Scientist: The target is the mosquito protein Abitram: MITMAAPTLEDYWYEAETQEICGVKVPSILNDFIENQPSIVERFYTKLYSVPPNKTDEPQQILFHSNRICLVGLAKEHVAFEKGIRSISFEVGKFDRSENKVSGRKKSGGMILQADSTLALVTCVDGSVYKVRSCVQGKLVEVNERIVSRPDLMRTSGEGYVAIVMPKIEHCDVLKEKLLSEEAYREMCEKK

The starting design is a 63-residue minibinder: MTTYEKLIKMEENKELFFLELIKEYKDNPEVVEKVKKIYKEYKKTGDGGEAFYKLIKLIKKNQ

Modelled complex:
């Protein structure tokens, strides 16, 4: 009979490091753990939306992960996709969101965003400019610099995010209430 | 791996993600110790978002 408690990750760490140093292979229990784990993405992935009250053609999608990490981007119904996106800039006023720090400072811990903070400016082929807002009060983890060279990526839910924002734990429930659920957003789209 | 790919991988299996990082940086004891410290904080708090944030900063600093 094995121990009363299941092995912890720390137990696997110790054994794995020893195996690496001494050339011993990883135990079959670890391999079973890897191969048999169910997909967590669908369980921890919630689609939320923000539609500005007087800008119904500028919807944004917020992908909320169970770890309180938010991927903030455009909803596919955003008018910028119909017009064609020419460029994206993370330079917003005095800030460059792609730097995610105060220039020349030793440490600041990253930018703190309000829900209405502008993350990026999207310029369309016809010259129209659209603000991408955080929609999430929290810490800016990173912007997606890949969309600068590949604007078409923004059409892809997930990979096409504009920024990763991390709200405080205590704000997560309120955030889910304030943002539109996927069902509410789809109902809004159907009435149009 | 992009930051998005790391996020997805960590969401699929947090324990495996930490283990793979320790294996990847095995020749850099300072980084390994920091990864282990972040893991211990994560186990105490349950805060996967903060752990992810700290890991991404650590990885980028050592590239």
């Amino acid at each position: 009979m094995i121990t009363m408690a299941a092995p912890t990750l720390e137990d696997y760490w110790y054994e794995a490091e020893t195996q690496e140093i001494c050339g011993v292979k990883v135990p079959s229990i670890l391999n079973d753990f890897i191969e048999n784990q169910p997909s967590i993405v669908e369980r921890f992935y919630t689609k939320l939306y923000s539609v500005p009250p007087n800008k119904t053609d500028e919807p944004q999608q917020i992908l909320f992960h169970s770890n309180r990490i938010c991927l903030v981007g455009l909803a596919k119904e955003h008018v910028a996709f119909e017009k064609g996106i020419r460029s994206i800039s993370f330079e917003v006023g005095k800030f460059d969101r792609s730097e995610n720090k105060v220039s020349g400072r030793k440490k600041s811990g990253g930018m703190i965003l309000q829900a209405d903070s502008t993350l990026a400016l999207v310029t369309c082929v016809d010259g129209s400019v659209y603000k991408v807002r955080s929609c999430v009060q929290g810490k800016l983890v990173e912007v997606n610099e890949r969309i600068v060279s590949r604007p078409d990526l923004m059409r892809t839910s997930g990979e096409g995010y504009v920024a990763i924002v991390m709200p405080k734990i205590e704000h997560c429930d309120v955030l889910k209430e304030k943002l539109l659920s996927e069902e509410a957003y789809r109902e809004m789209c159907e009435k149009k | 791996m992009t930051t998005y790919e790391k996020l997805i991988k960590m969401e699929e299996n947090k324990e495996l993600f930490f283990l793979e990082l320790i294996k990847e940086y095995k020749d850099n004891p300072e980084v390994v110790e920091k990864v282990k410290k972040i893991y211990k904080e994560y186990k105490k708090t349950g805060d996967g978002g903060e752990a992810f944030y700290k890991l991404i900063k650590l990885i980028k600093k050592n590239q």

How does it sit?

Colleague: Mainly on helices 1 and 4. In helix 1, Y4 lies against target L71, G158, E159 and Y161. In helix 4, F52 and Y53 cover target I69, V141 and M166, with salt bridges nearby. Every structure and binding effect here is computed, not measured.

Scientist: The first step is K23E, at a helix 2 lysine with no lasting target contact. Does it tighten or loosen the modelled complex?

Colleague: Neither; it is about the same, so the starting design remains the parent, the best so far. The pose shifts, but the glutamate also finds no steady partner.

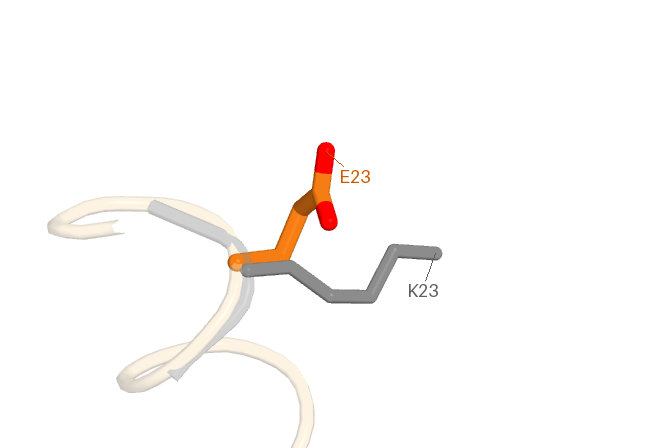
K23E, with the old binder laid onto the new pose, the old side chain gray and the new orange; target residues, blue in close-ups, are too distant to appear. These views use one predicted model apiece and draw its polar contacts as dashes; the text goes by what most predictions agree on, which may be fewer bonds.

Scientist: Binder L7, in helix 1, grazes target I69 and L71. Is L7F stronger or weaker than the parent?

Colleague: Weaker, in the prediction, and it has no reliable pose. A rigid ring may not fit where leucine does.

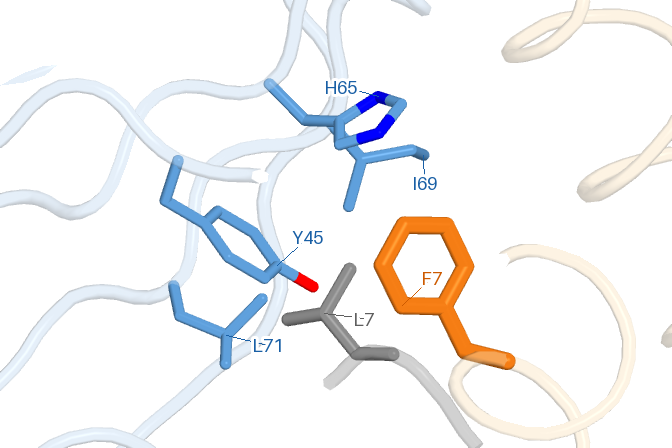
L7F beside target Y45, H65, I69 and L71.

Scientist: D47, in a binder loop, forms a salt bridge with target R68. Would binding stay the same with D47Y?

Colleague: No, it is predicted to fall sharply, with no dependable placement. Tyrosine gives up the charge pairing, and its bulk may add to the cost.

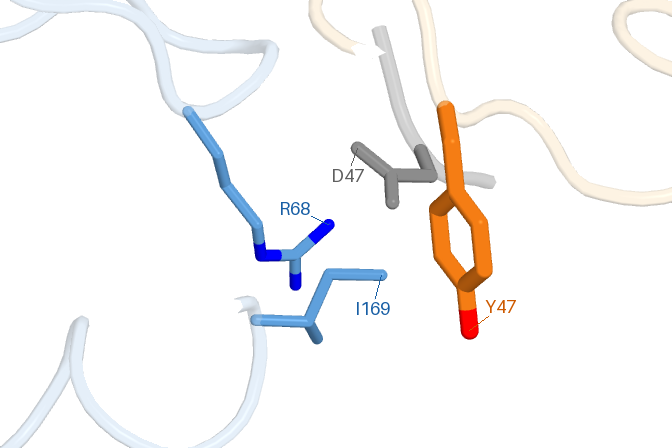
D47Y beside target R68 and I169.

Scientist: T3, in binder helix 1, rests against target E142 and hydrogen-bonds to it. Does T3K tighten or loosen the complex?

Colleague: It greatly loosens the modelled complex, leaving the pose uncertain. Lysine looks like a partner for glutamate, but may be too long to replace a close-range hydroxyl.

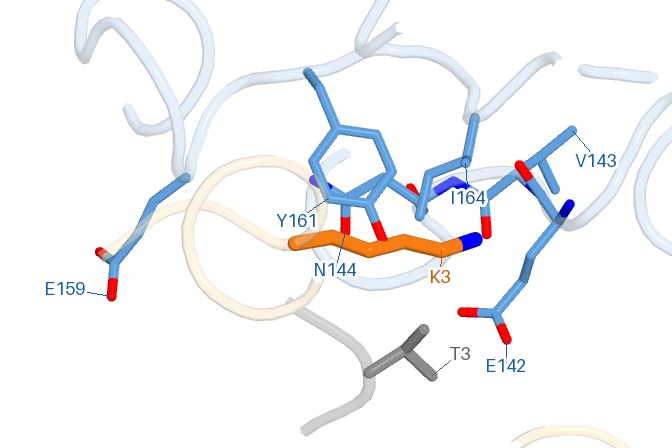
T3K laid onto the earlier pose, near target E142, E159, Y161 and I164.

Scientist: Binder loop residue N13 only brushes target F33. Does N13M make a stronger or weaker binder?

Colleague: A far weaker one, by prediction, without a trustworthy pose. That faint original contact doesn't explain so large a loss.

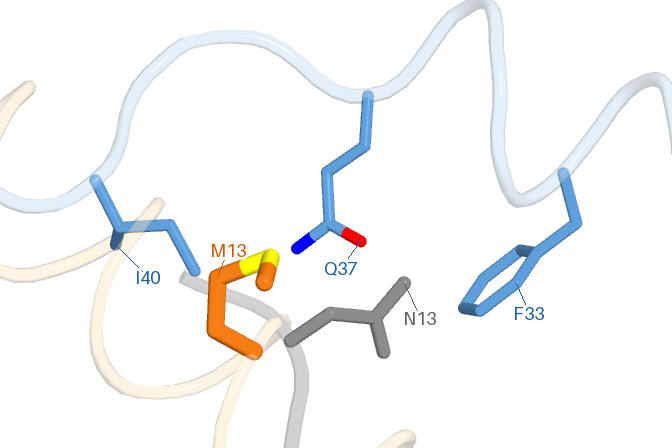
N13M laid onto the earlier pose, near target F33, Q37 and I40.

Scientist: Y39, in binder helix 3, leans on target L9 and E10. Would Y39A leave binding unchanged?

Colleague: No, computed binding decreases, and the placement becomes doubtful. Alanine probably cannot fill the space the ring leaves.

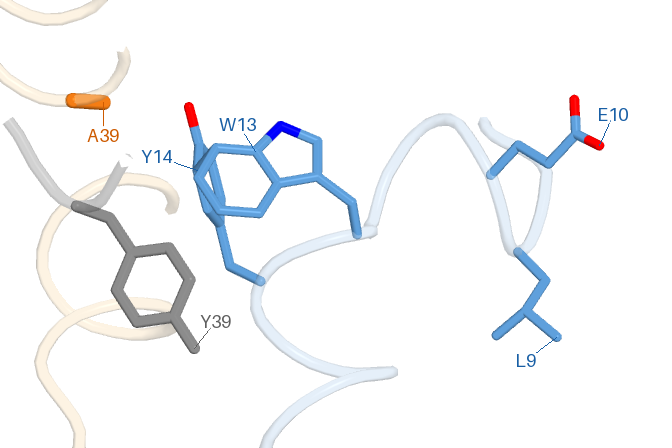
Y39A beside target L9, E10, W13 and Y14.

Scientist: I8, in binder helix 1, just reaches target V41. Is the complex tighter or looser with I8N?

Colleague: Tighter in the model, so this becomes the parent. The asparagine lies against target I40 and F44 and hydrogen-bonds to target Y45. The pose shifts, and binder T3, Y4 and L7 gain packing against target I164, Y45 and H65, respectively. An amide suits a tyrosine's hydroxyl, and that bond may help seat the whole helix.

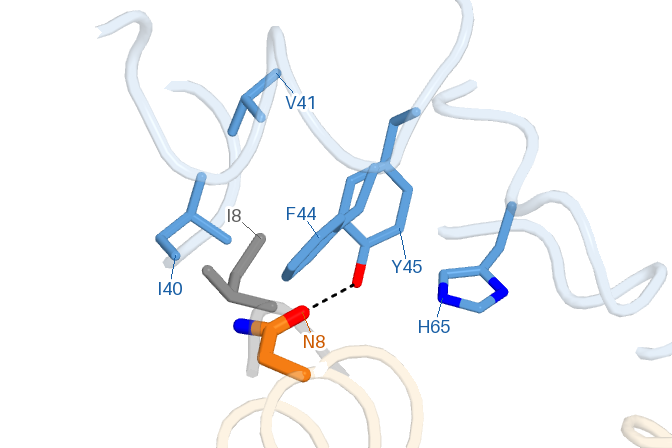
I8N among target I40, V41, F44, Y45 and H65.

Scientist: K61, in binder helix 4, has no steady target partner. Is K61E stronger or weaker than this new parent?

Colleague: It is predicted to be weaker. The glutamate skims target G104 and R105. Binder F52 gains packing against target I69, but binder Y53 loses its hydrogen bond to the backbone of target G109. These changes don't clearly explain the result.

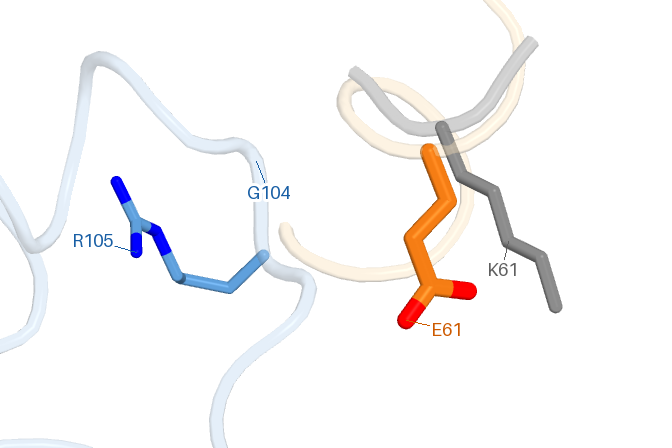
K61E beside target G104 and R105.

Scientist: E11, in binder helix 1, touches target F44 and H65 and hydrogen-bonds to target N67. Would binding hold steady with E11G?

Colleague: No, predicted binding increases, and the mutation joins I8N in the parent. Glycine hardly reaches those three residues. As the pose shifts, binder F52 gains packing against target I69, while binder N8 loses target F44 and binder Y53 loses its bond to target G109. Removing a bulky, charged side chain may let the helix settle, though the contacts alone don't account for the gain.

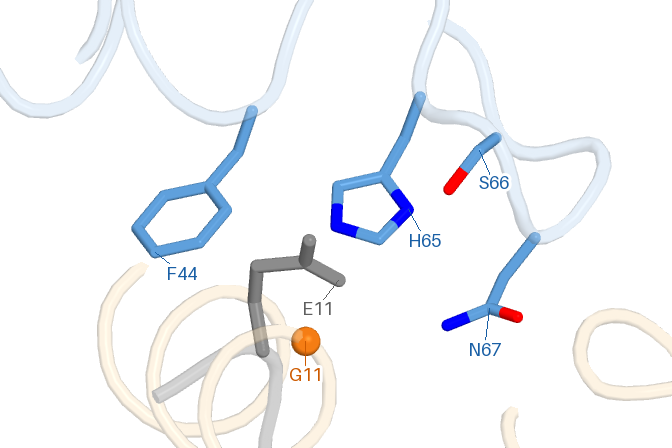
E11G beside target F44, H65, S66 and N67.

Scientist: Binder T3 now lies against target I164 as well as E142, keeping its hydrogen bond. Does T3S tighten or loosen things?

Colleague: It tightens the modelled complex and is carried forward. Serine keeps the bond to target E142 and sheds the packing, while the pose shifts and binder M10 meets target N67. Taken with T3K, this suggests that the site prefers a small hydroxyl-bearing residue.

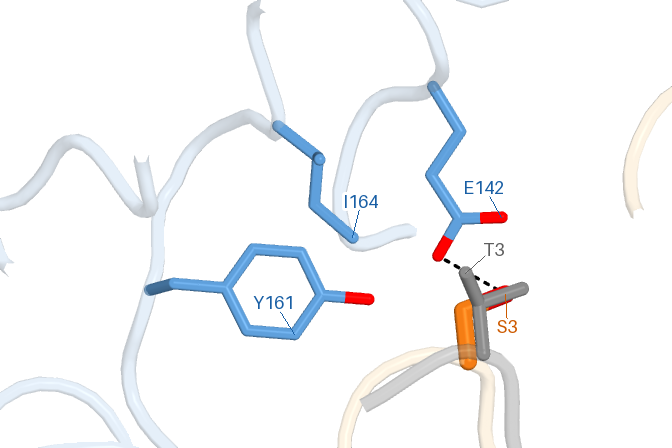
T3S beside target E142, Y161 and I164.

Scientist: Binder Y4 nestles among target Y45, L71, G158, E159 and Y161. Is Y4F stronger or weaker?

Colleague: Neither; predicted binding is about equal, and the parent keeps tyrosine. In a shifted pose, phenylalanine retains those neighbours and adds target V41. The ring seems to matter more than its hydroxyl.

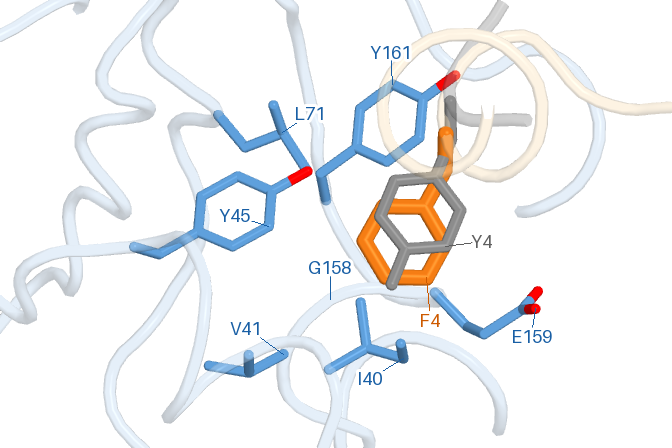
Y4F among target V41, Y45, L71, G158, E159 and Y161.

Scientist: I56, in binder helix 4, sits against target V141. With I56L as the only difference, would binding stay the same?

Colleague: No, it is expected to decrease. Leucine only grazes target V141 and E142, and target N67 trades packing with binder M10 for a hydrogen bond with binder K14. Isoleucine's branch near the backbone probably fits this surface better.

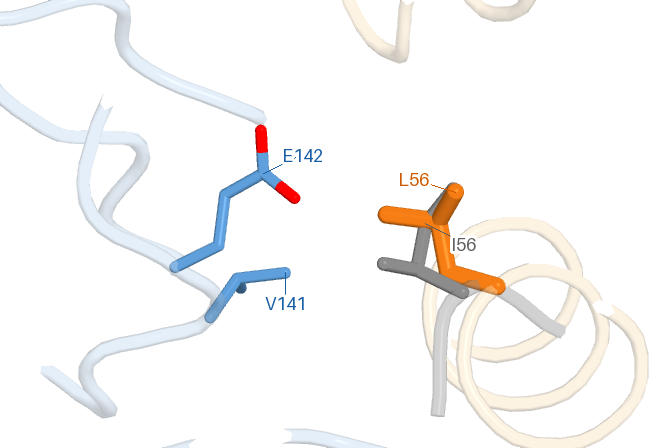
I56L beside target V141 and E142.

Scientist: G49, in binder helix 4, makes a backbone-to-backbone hydrogen bond with target N67. Does G49T tighten or loosen the complex?

Colleague: It loosens it severely in the model, and no credible pose emerges. With the backbones so close, there is probably no room for a branched side chain.

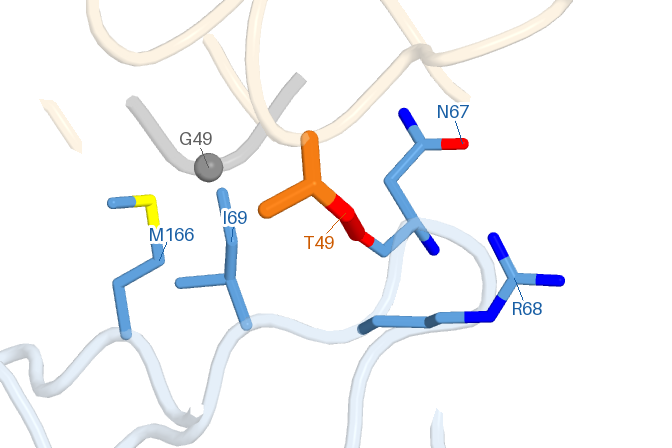
G49T among target N67, R68, I69 and M166.

Scientist: E5, in binder helix 1, sits near another negative charge, target E159. Is E5I stronger or weaker?

Colleague: Weaker, as computed. Isoleucine makes only glancing contact with target E159, and target N67 again swaps binder M10 for a bond with binder K14. Any relief from repulsion may be outweighed by putting a hydrophobic group in polar surroundings.

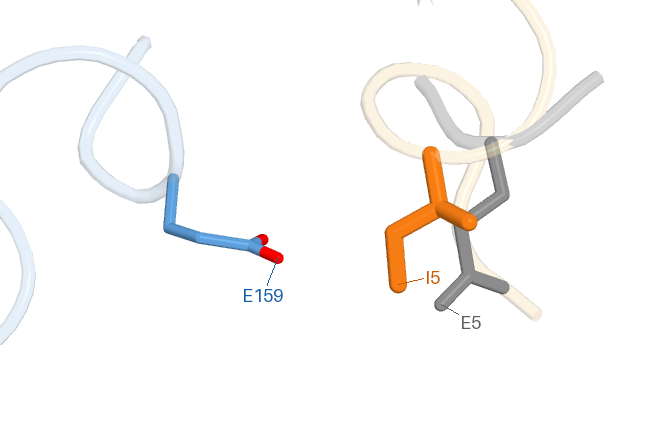
E5I beside target E159.

Scientist: Binder D47 still pairs with target R68. Would D47L leave binding as it is?

Colleague: No, predicted binding drops. In a shifted pose, leucine rests on target I169 and binder E50 on target M166. That packing apparently cannot repay the lost salt bridge, which fits the D47Y result too.

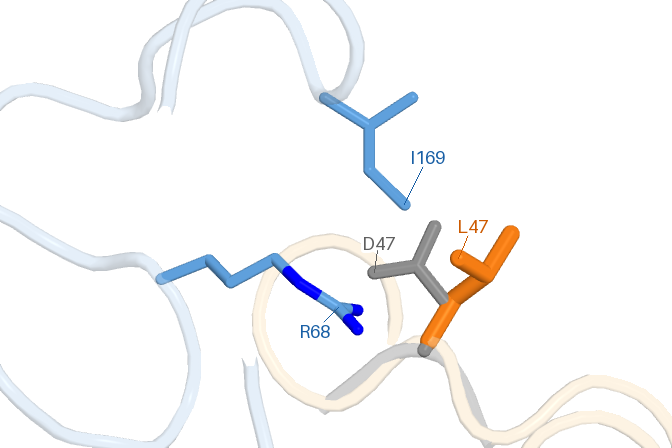
D47L near target R68 and I169, with the old binder laid onto the new pose.

Scientist: And E5Q, replacing that binder glutamate near target E159: tighter or looser?

Colleague: Neither; modelled binding is about the same, so the parent stands. Glutamine hydrogen-bonds to target E159, but the pose shifts and binder M10 loses its packing against target N67. Since neither neutral replacement helps, the repulsion may cost little.

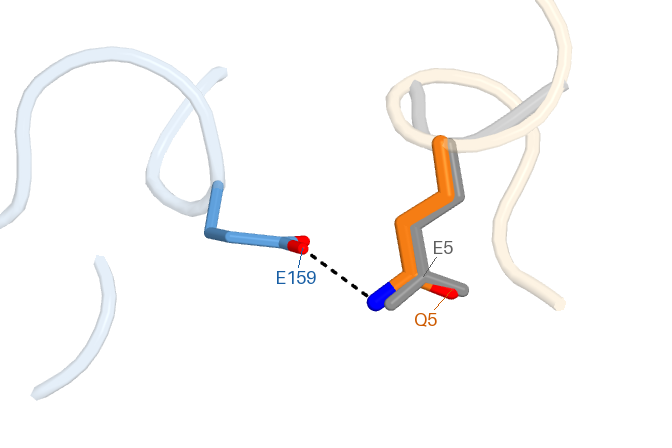
E5Q beside target E159.

Scientist: Which design comes out best overall?

Colleague: The one carrying T3S, I8N and E11G: MTSYEKLNKMGENKELFFLELIKEYKDNPEVVEKVKKIYKEYKKTGDGGEAFYKLIKLIKKNQ

It is predicted to bind far better than the start, and its interface is modelled with confidence.

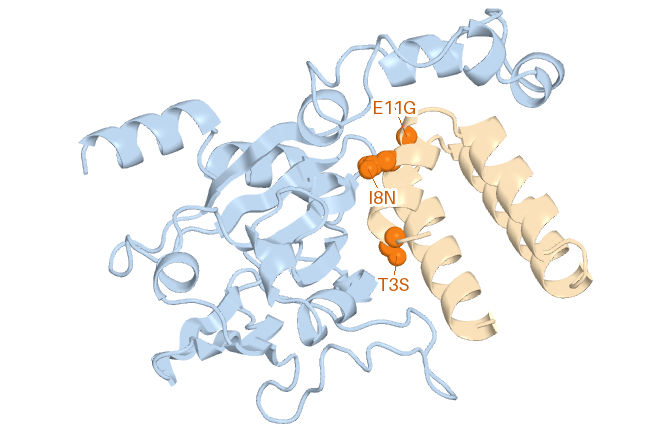
The final complex, with the target pale blue, the binder pale orange and side chains that differ from the start as orange spheres.

Scientist: So what does this target want from a binder?

Colleague: On binder helix 1, the predictions favor a small hydroxyl at position 3 for target E142, an aromatic ring at 4 against target L71 and Y161, and leucine at 7. They also favor an amide at 8 for target Y45, and glycine over glutamate at 11.

Around helix 4, they favor an acid at binder position 47 for target R68, glycine at 49 against the backbone of target N67, and isoleucine at 56 on target V141. Binder F52 and Y53 cover the hydrophobic surface nearby, and binder E12 pairs with target R43, though no step tests those three.

The predictions argue against extra bulk at binder positions 3, 7 and 49, and against hydrophobic replacements at 5, 13 and 47. They also discourage reversing the charge at 61 and, at least in the starting design, removing the ring at 39.